Minibinder variants against a Chryseobacterium group general stress protein

The target was the general stress protein FMN-binding split barrel domain-containing protein from the Chryseobacterium group.

Target sequence: MKKASLKTIAERMKNLDFCMMVTQDGKQVSHSRPMSNNGKVEYDGDSWFFSYEDSHKVDQIMNNHHVNLIYQTDDLLFIECIGAGEIIQDKDTLKEKWVEDLDQWFPQGIETPGICLIKVRASKVRFWHKEEEGEYTSKS

Starting binder sequence: SEKERIIKLIRRVIFYLGAFELEEGTAREVRSLIRRFENTSDIRELDRIKRALEKILFELSLKS

Modelled complex:
């Protein structure tokens, strides 16, 4: 696998609106669901998702922090993020990550009962795009 | 065009909604929105449909 910089990964991540988030249950069975991704923010190795605290994915992440994110586009770009998930309930962080478009759906904003963030910190990100491929590995 | 962009986004959201086992009420709402989508060419109606479908998808992702 050819080595890729974080900058190359960030360029590949640009304008991706959705991914599949993969989590594991207590029997190590994988579960996945679509998640909204903010493709307008430059990728820096961390991915941020809103969730409810009592969701299956939050329960699974609290018991097994390993998380995969899978991206795919119409022009045959595939991205796999291998990372660790962390549940963030801190109101300052929720406010920082809140986007105004959500206000019409959630009139209570960051005070919405049970709202939290899932932070996925990548240890490795791989991409395949036609005949090109690359792999970024975090040093930490 | 802007209309073509909205139509493509609606189709994509509908596709992702297929990843969920929808409760009866939600499934009915999605079917109604799809029917409206199939019966309009008005950009303002398309935008309303898009926002409604996006809301459903976002809420499902939060709960899952």
């Amino acid at each position: 696998m050819k080595k890729a910089s974080l900058k190359t990964i960030a360029e590949r991540m640009k304008n991706l609106d959705f991914c599949m988030m993969v989590t594991q249950d207590g029997k190590q069975v994988s579960h996945s669901r679509p998640m909204s991704n903010n493709g307008k923010v430059e990728y820096d190795g961390d991915s941020w998702f809103f969730s409810y605290e009592d969701s299956h994915k939050v329960d699974q992440i609290m018991n097994n922090h390993h998380v995969n994110l899978i991206y795919q586009t119409d022009d045959l770009l595939f991205i796999e993020c291998i990372g660790a998930g962390e549940i963030i309930q801190d109101k300052d962080t929720l406010k920082e990550k809140w986007v105004e478009d959500l206000d019409q759906w959630f009139p209570q904003g960051i005070e919405t009962p049970g709202i939290c963030l899932i932070k996925v910190r990548a240890s490795k990100v791989r991409f395949w795009h036609k005949e090109e491929e690359g792999e970024y590995t975090s040093k930490s | 065009s802007e209309k073509e962009r909205i139509i493509k986004l609606i189709r994509r959201v509908i596709f992702y909604l297929g990843a969920f086992e929808l409760e009866e009420g939600t499934a009915r709402e999605v079917r109604s929105l799809i029917r409206r989508f199939e019966n309009t060419s008005d950009i303002r109606e398309l935008d309303r449909i898009k926002r409604a479908l996006e809301k459903i998808l976002f809420e499902l992702s939060l709960k899952s």

All structures and effects on binding described here were computed, so they are plausible estimates and not measurements.

1. Changing binder leucine 62 to valine lowered the predicted affinity relative to the starting design, which remained the baseline. Leu62, near the end of the third helix, had nestled against target Phe50, Ser51, Tyr52 and Phe106, while its backbone hydrogen-bonded to Ser51, Tyr52 and Lys57. The variant could not be placed reliably on the target. Valine, shorter and less suited to a helix, may have filled this aromatic site poorly.

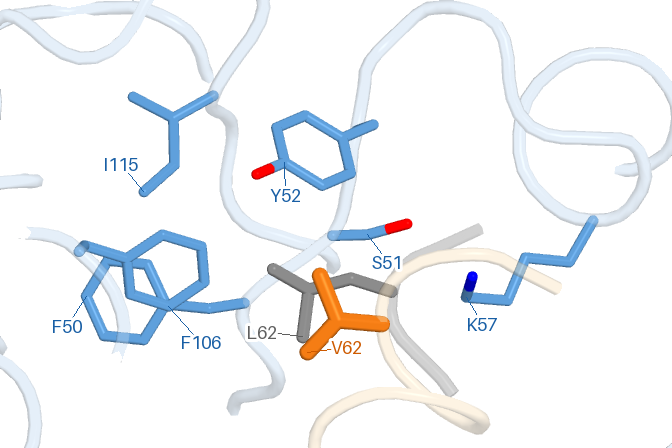
Binder leucine 62 to valine, with the old side chain gray, the new one orange, and target residues including Phe50, Tyr52 and Phe106 blue. Here and below, any dashes link polar atoms that lie close in one sampled model; the discussion ignores those that don't recur across predictions.

2. The mutation of binder serine 64 to glycine scored below the baseline and was dropped. This last residue of the chain had touched target Arg33 and formed backbone hydrogen bonds with target His56 and Lys57. With glycine the binding arrangement was uncertain, perhaps because a more flexible terminus was harder to hold in place.

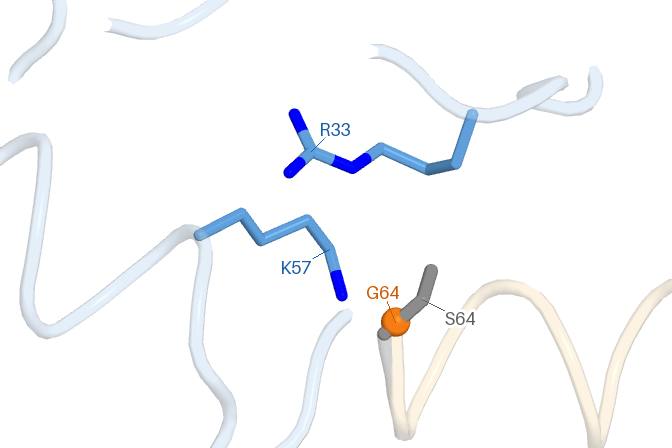
Binder serine 64 to glycine, beside target Arg33 and Lys57.

3. Binder arginine 12 to glutamine and tyrosine 16 to tryptophan together raised the predicted affinity, and both entered the baseline. In the first helix, position 12 only grazed target Phe18 before and after. Trp16 kept the tyrosine's contacts with target Phe18 and Pro34 and also reached Met20. The larger ring plausibly covered more of this nonpolar patch, although neither mutation was tested alone.

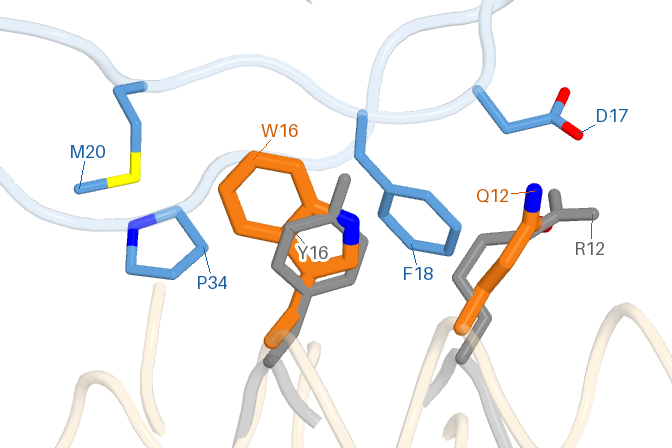
Binder arginine 12 to glutamine and tyrosine 16 to tryptophan, with target Asp17, Phe18, Met20 and Pro34.

4. A variant combining binder serine 61 to arginine with leucine 62 to tyrosine was expected to be a much weaker binder and was discarded. Ser61, in the third helix, had rested against target Met35 with its backbone bonded to target Lys57, while binder Leu62 occupied the aromatic site. No dependable complex emerged. Both replacements were bulkier, suggesting crowding at one position or both.

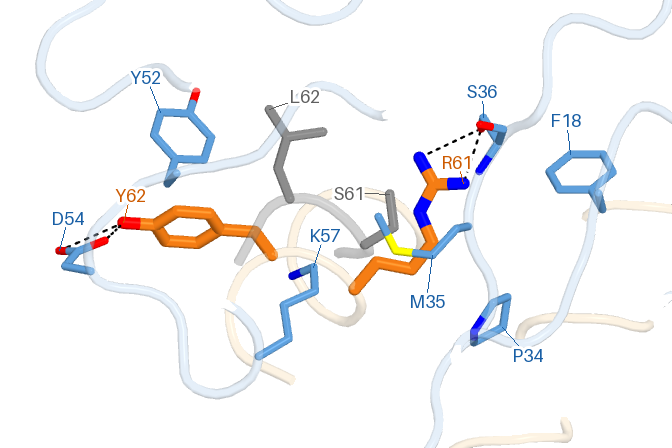
Binder serine 61 to arginine and leucine 62 to tyrosine, near target Met35, Ser36, Tyr52 and Lys57.

5. Binder leucine 57 to histidine was computed to be strongly favorable and was carried forward. From the third helix, leucine had contacted only target Phe18. Histidine retained that contact, extended to target Pro34 and Met35, and hydrogen-bonded to Ser36. Binder Leu62 also gained contact with target Ile115. The imidazole probably suited this spot because it offered both a flat face for nonpolar neighbors and ring nitrogens for a polar partner.

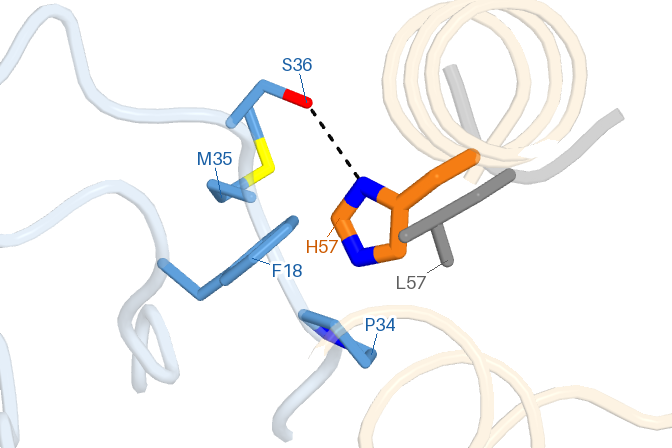
Binder leucine 57 to histidine, with target Phe18, Pro34, Met35 and Ser36.

6. With binder glutamine 12 changed to asparagine, the design scored above the baseline and replaced it. Gln12 had by now settled against target Phe18, and the shorter amide lay there too. Binder Trp16 lost its contact with target Pro34. These contacts did not explain the improvement.

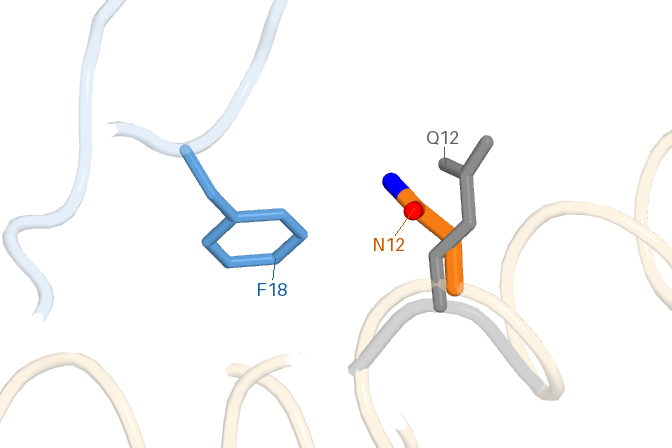
Binder glutamine 12 to asparagine, next to target Phe18.

7. Pairing binder tryptophan 16 to phenylalanine with alanine 19 to tyrosine gave a much lower predicted affinity, so neither was kept. Trp16 had covered target Phe18, Cys19 and Met20, whereas phenylalanine exchanged Cys19 for Pro34. Binder Tyr19, also in the first helix, kept alanine's contact with target Pro34 and added Met20. The smaller ring at 16 or the extra bulk at 19 could have been responsible, but the contacts gave no clear answer.

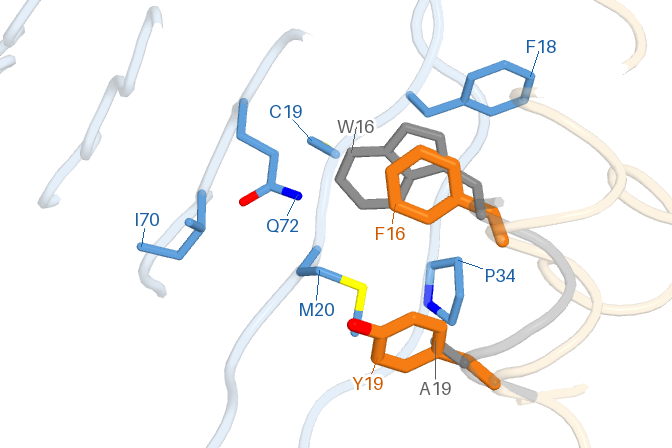
Binder tryptophan 16 to phenylalanine and alanine 19 to tyrosine, near target Phe18, Cys19, Met20 and Pro34.

8. Binder serine 61 to leucine scored far below the baseline and was set aside. Serine had fitted beside target Met35, with a backbone hydrogen bond to target Lys57, but the variant had no trustworthy placement. Although leucine is usually a compatible neighbor for methionine, there may have been too little room for it here.

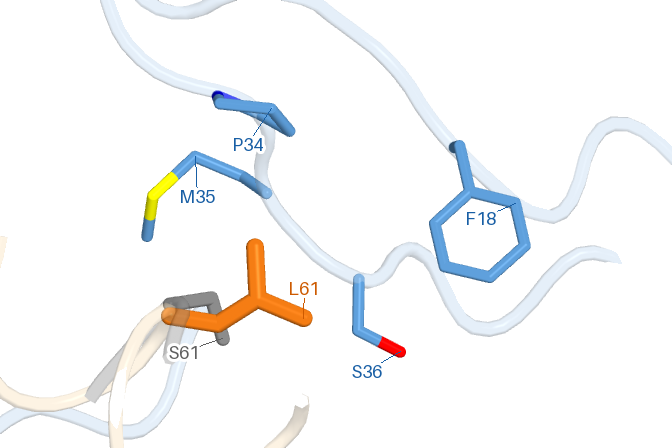
Binder serine 61 to leucine, with target Phe18, Pro34, Met35 and Ser36.

9. The combination of binder tryptophan 16 to leucine and histidine 57 to serine was computed to be highly unfavorable, and the baseline stood. Both rings had touched target Phe18, with tryptophan extending to Cys19 and Met20 and histidine to the stretch from Pro34 to Ser36. Without them the modelled complex was unreliable. Lost ring surface was a likely cause, though each mutation's share was unknown.

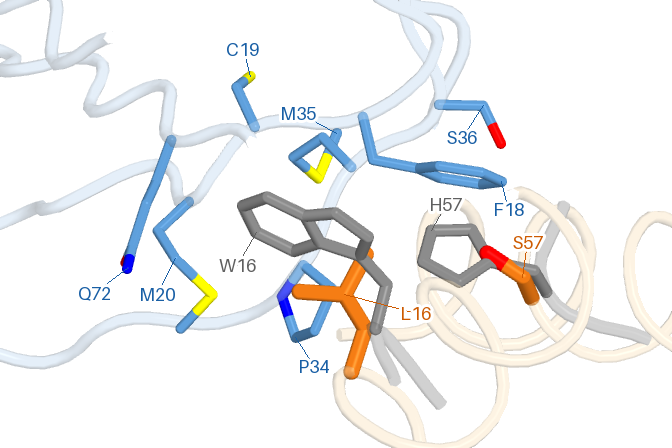
Binder tryptophan 16 to leucine and histidine 57 to serine, near target Phe18, Cys19, Met20 and Ser36.

10. Mutating binder tryptophan 16 to isoleucine sharply lowered the predicted affinity, and tryptophan was retained. The variant's position on the target was too uncertain to assign contacts. A compact, branched side chain presumably could not span target Phe18, Cys19 and Met20 as the broad indole had.

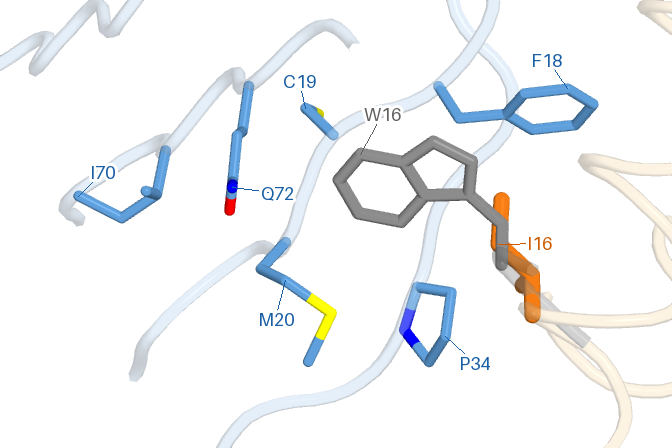
Binder tryptophan 16 to isoleucine, near target Phe18, Cys19, Met20 and Pro34.

11. Binder histidine 57 to valine together with serine 61 to valine scored far below the baseline and was not adopted. Val57 touched only target Phe18, giving up Pro34, Met35 and the hydrogen bond to Ser36, while binder Val61 preserved serine's contacts. Elsewhere, binder Phe58 lost target Phe50, binder Trp16 regained target Pro34, and binder Arg51 hydrogen-bonded to target Gln104. The contacts pointed toward the loss of histidine, but a cost from Val61 could not be excluded.

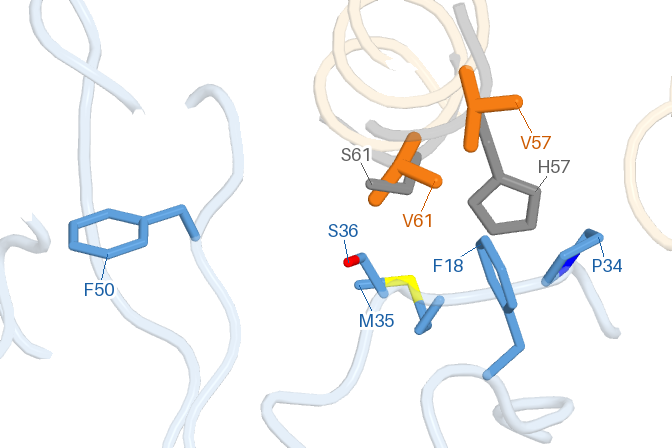
Binder histidine 57 to valine and serine 61 to valine, with target Phe18, Pro34, Met35, Ser36 and Phe50.

12. The variant carrying binder histidine 57 to methionine and serine 64 to glutamate was expected to bind much more weakly and was dropped. Methionine reached target Phe18 and Pro34 but neither Met35 nor Ser36. Binder Glu64 stayed against target Arg33 without the backbone bond to target Lys57, and binder Trp16 regained target Pro34. Nonpolar contact at 57 may have been a poor substitute for histidine's hydrogen bond, though the terminal mutation could also have mattered.

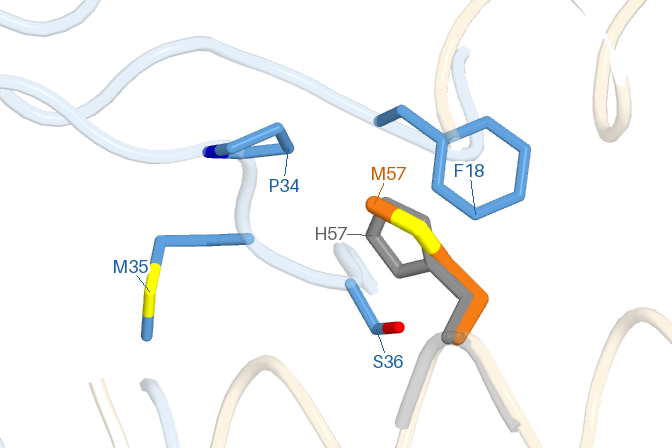
Binder histidine 57 to methionine, with target Phe18, Pro34, Met35 and Ser36.

13. Binder alanine 19 to glycine and glutamate 54 to tyrosine were jointly computed to be favorable, giving a new baseline. Glycine kept only a faint trace of alanine's contact with target Pro34. In the third helix, Glu54 had merely brushed target Trp105, whereas tyrosine lay against target Asp17 and Phe18 and hydrogen-bonded to Asp17. A ring bearing a hydroxyl seemed well matched to these adjacent acidic and aromatic residues, but its effect was not separated from glycine's.

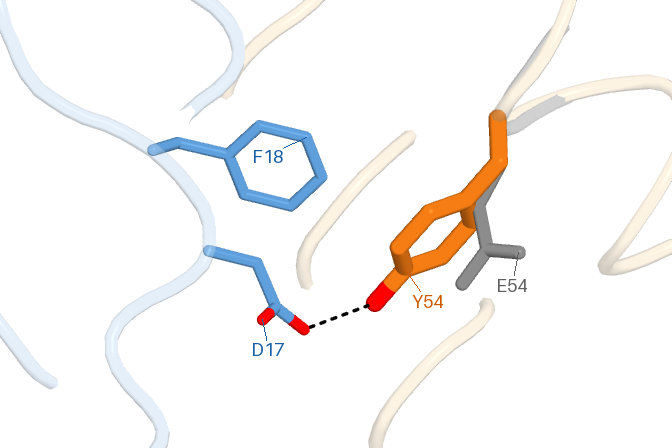
Binder glutamate 54 to tyrosine, beside target Asp17 and Phe18.

14. With binder asparagine 12 to glutamate and histidine 57 to serine, predicted affinity was much lower, and the baseline was unchanged. Both positions still touched target Phe18. Ser57 hydrogen-bonded to target Ser36 through backbone, but lost histidine's close fit along Pro34, Met35 and Ser36. New contacts of binder Trp16 with target Pro34 and binder Ser61 with target Ser36 did not compensate. A hydrogen bond without the ring may have been insufficient, or the charge at 12 may have been costly.

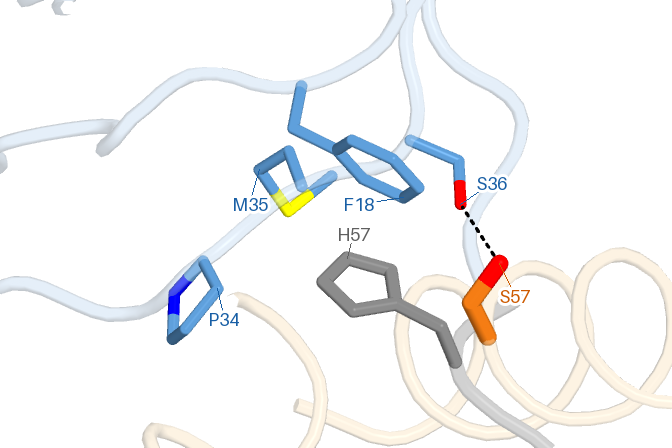
Binder histidine 57 to serine, with target Phe18, Pro34, Met35 and Ser36.

15. Changing binder serine 61 to phenylalanine was computed to be very unfavorable, so serine stayed. Its contacts with target Met35 and Lys57 could not be compared with the variant's, whose binding mode was unresolved. As with leucine at this position, the result suggested a space too tight for a large side chain.

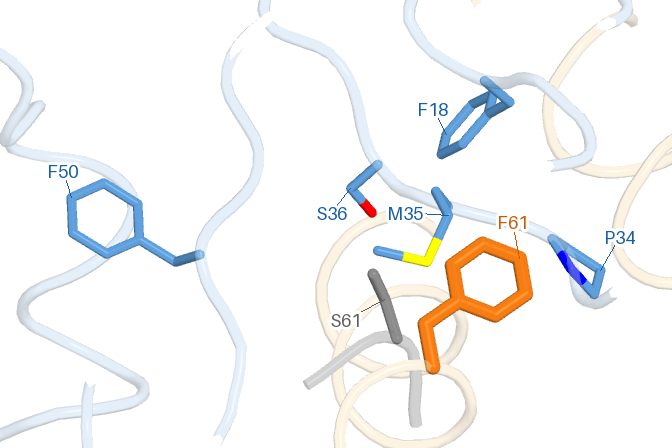
Binder serine 61 to phenylalanine, with target Phe18, Pro34, Met35, Ser36 and Phe50.

16. Binder histidine 57 to tryptophan plus leucine 62 to tyrosine scored far below the baseline, and both were discarded. Histidine had bonded to target Ser36, and leucine had sat among target Phe50, Tyr52, Phe106 and Ile115. The variant found no convincing position on the target. Either larger side chain might have overfilled a site that was already snug.

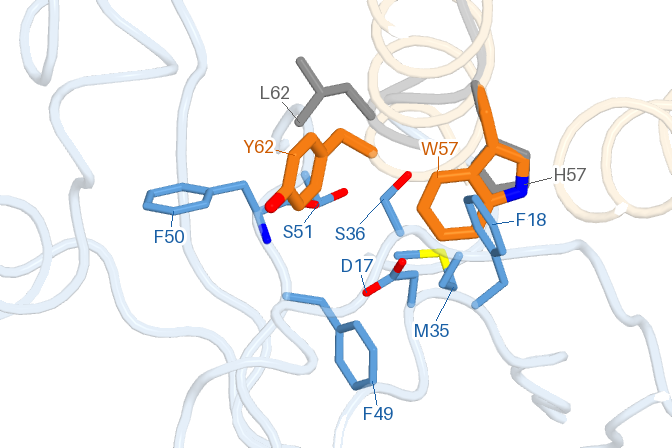
Binder histidine 57 to tryptophan and leucine 62 to tyrosine, overlaid on the earlier design's pose, near target Phe18, Met35, Ser36 and Phe50.

17. Binder asparagine 12 to tyrosine with tyrosine 54 to arginine was expected to give a far weaker binder and was not kept. Position 12 remained against target Phe18. Arg54 formed a salt bridge with target Asp17 but lost tyrosine's close contact with Asp17 and Phe18, and binder Leu62 lost its backbone bond to target Ser51. The charge pair may not have repaid the missing ring, although added bulk at 12 was another possible cause.

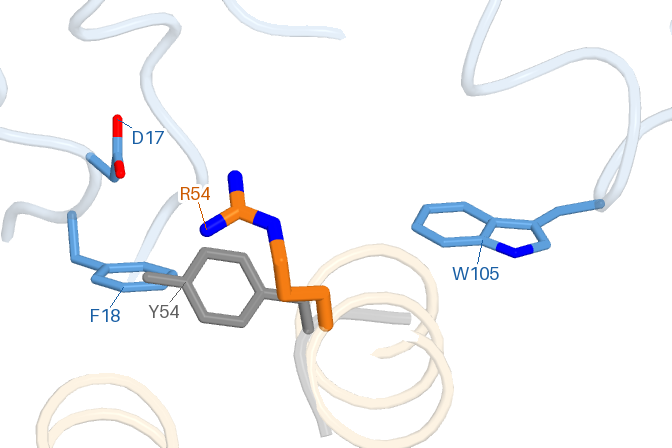
Binder tyrosine 54 to arginine, with target Asp17, Phe18 and Trp105.

18. Combining binder tryptophan 16 to phenylalanine with leucine 62 to tyrosine greatly reduced the predicted affinity, leaving the baseline in place. The mutations shrank the ring that had covered target Phe18, Cys19 and Met20 and enlarged the residue facing target Phe50 and Tyr52. No reliable contacts could be assigned. Each had appeared in other unfavorable pairs, but neither had been tested alone.

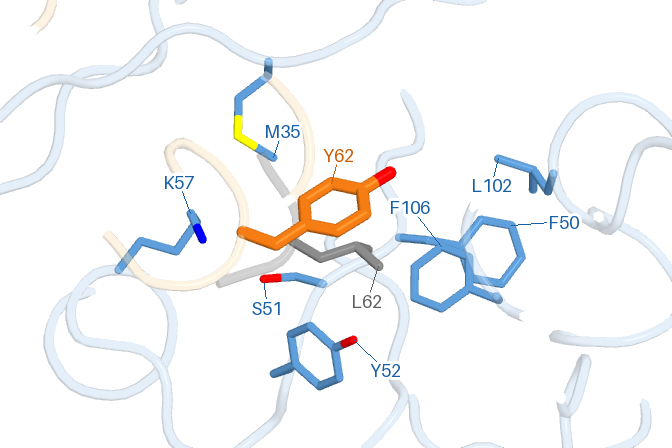
Binder leucine 62 to tyrosine, near target Phe50, Tyr52, Leu102 and Phe106.

19. The variant with binder asparagine 12 to glycine and leucine 62 to alanine scored far below the baseline and was set aside. Its placement on the target was doubtful. Alanine probably left a gap among target Phe50, Tyr52, Phe106 and Ile115, while glycine removed the side chain beside target Phe18 and may have loosened the first helix.

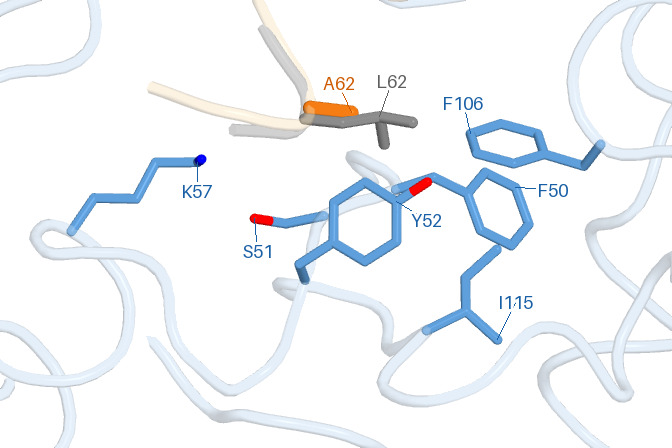
Binder leucine 62 to alanine, near target Phe50, Tyr52, Phe106 and Ile115.

The best design was variant 13, which scored far above the start and had a confidently predicted interface. Relative to the starting binder, it carried arginine 12 to asparagine, tyrosine 16 to tryptophan, alanine 19 to glycine, glutamate 54 to tyrosine and leucine 57 to histidine.

Final binder sequence: SEKERIIKLIRNVIFWLGGFELEEGTAREVRSLIRRFENTSDIRELDRIKRALYKIHFELSLKS

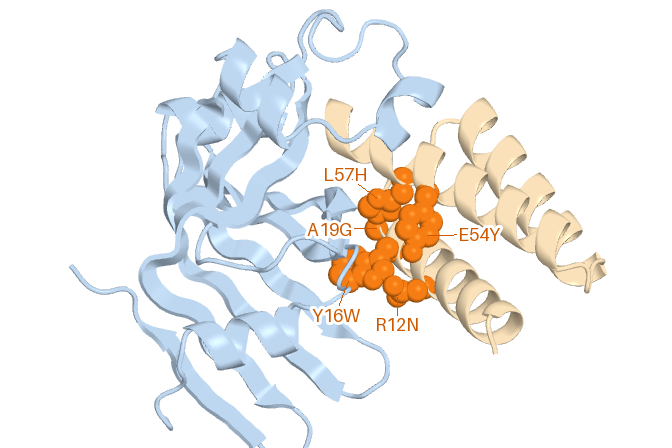
The final complex, with the target pale blue, the binder pale orange, and side chains that differ from the start as orange spheres.

The predictions favored a binder that surrounded target Phe18 from both the first and third helices, using Asn12, Val13, Trp16, Tyr54 and His57. The clearest gain came from histidine at binder position 57, a compact ring that lay along target Pro34 and Met35 while hydrogen-bonding to Ser36. Binder position 16 did best with a broad indole, and at 12 asparagine outscored glutamine. Tyrosine at 54 offered both a ring and a hydrogen bond to target Asp17, though it was favored only in a pair with glycine at 19.

Toward the binder's end, the predictions favored a small serine at 61, leucine at 62 with its backbone bonded to the target, and serine over glycine at 64. Binder Phe58 contacted target Phe50, Leu102, Trp105 and Phe106, while binder Phe20, Lys55 and Lys63 met target Pro34, Trp105 and Tyr52, respectively; none of these positions was varied. Single mutations argued against large nonpolar residues at 61, isoleucine at 16 and valine at 62. With less certainty, paired mutations argued against tyrosine or alanine at 62, arginine at 54, smaller side chains at 16, and every replacement tried for His57.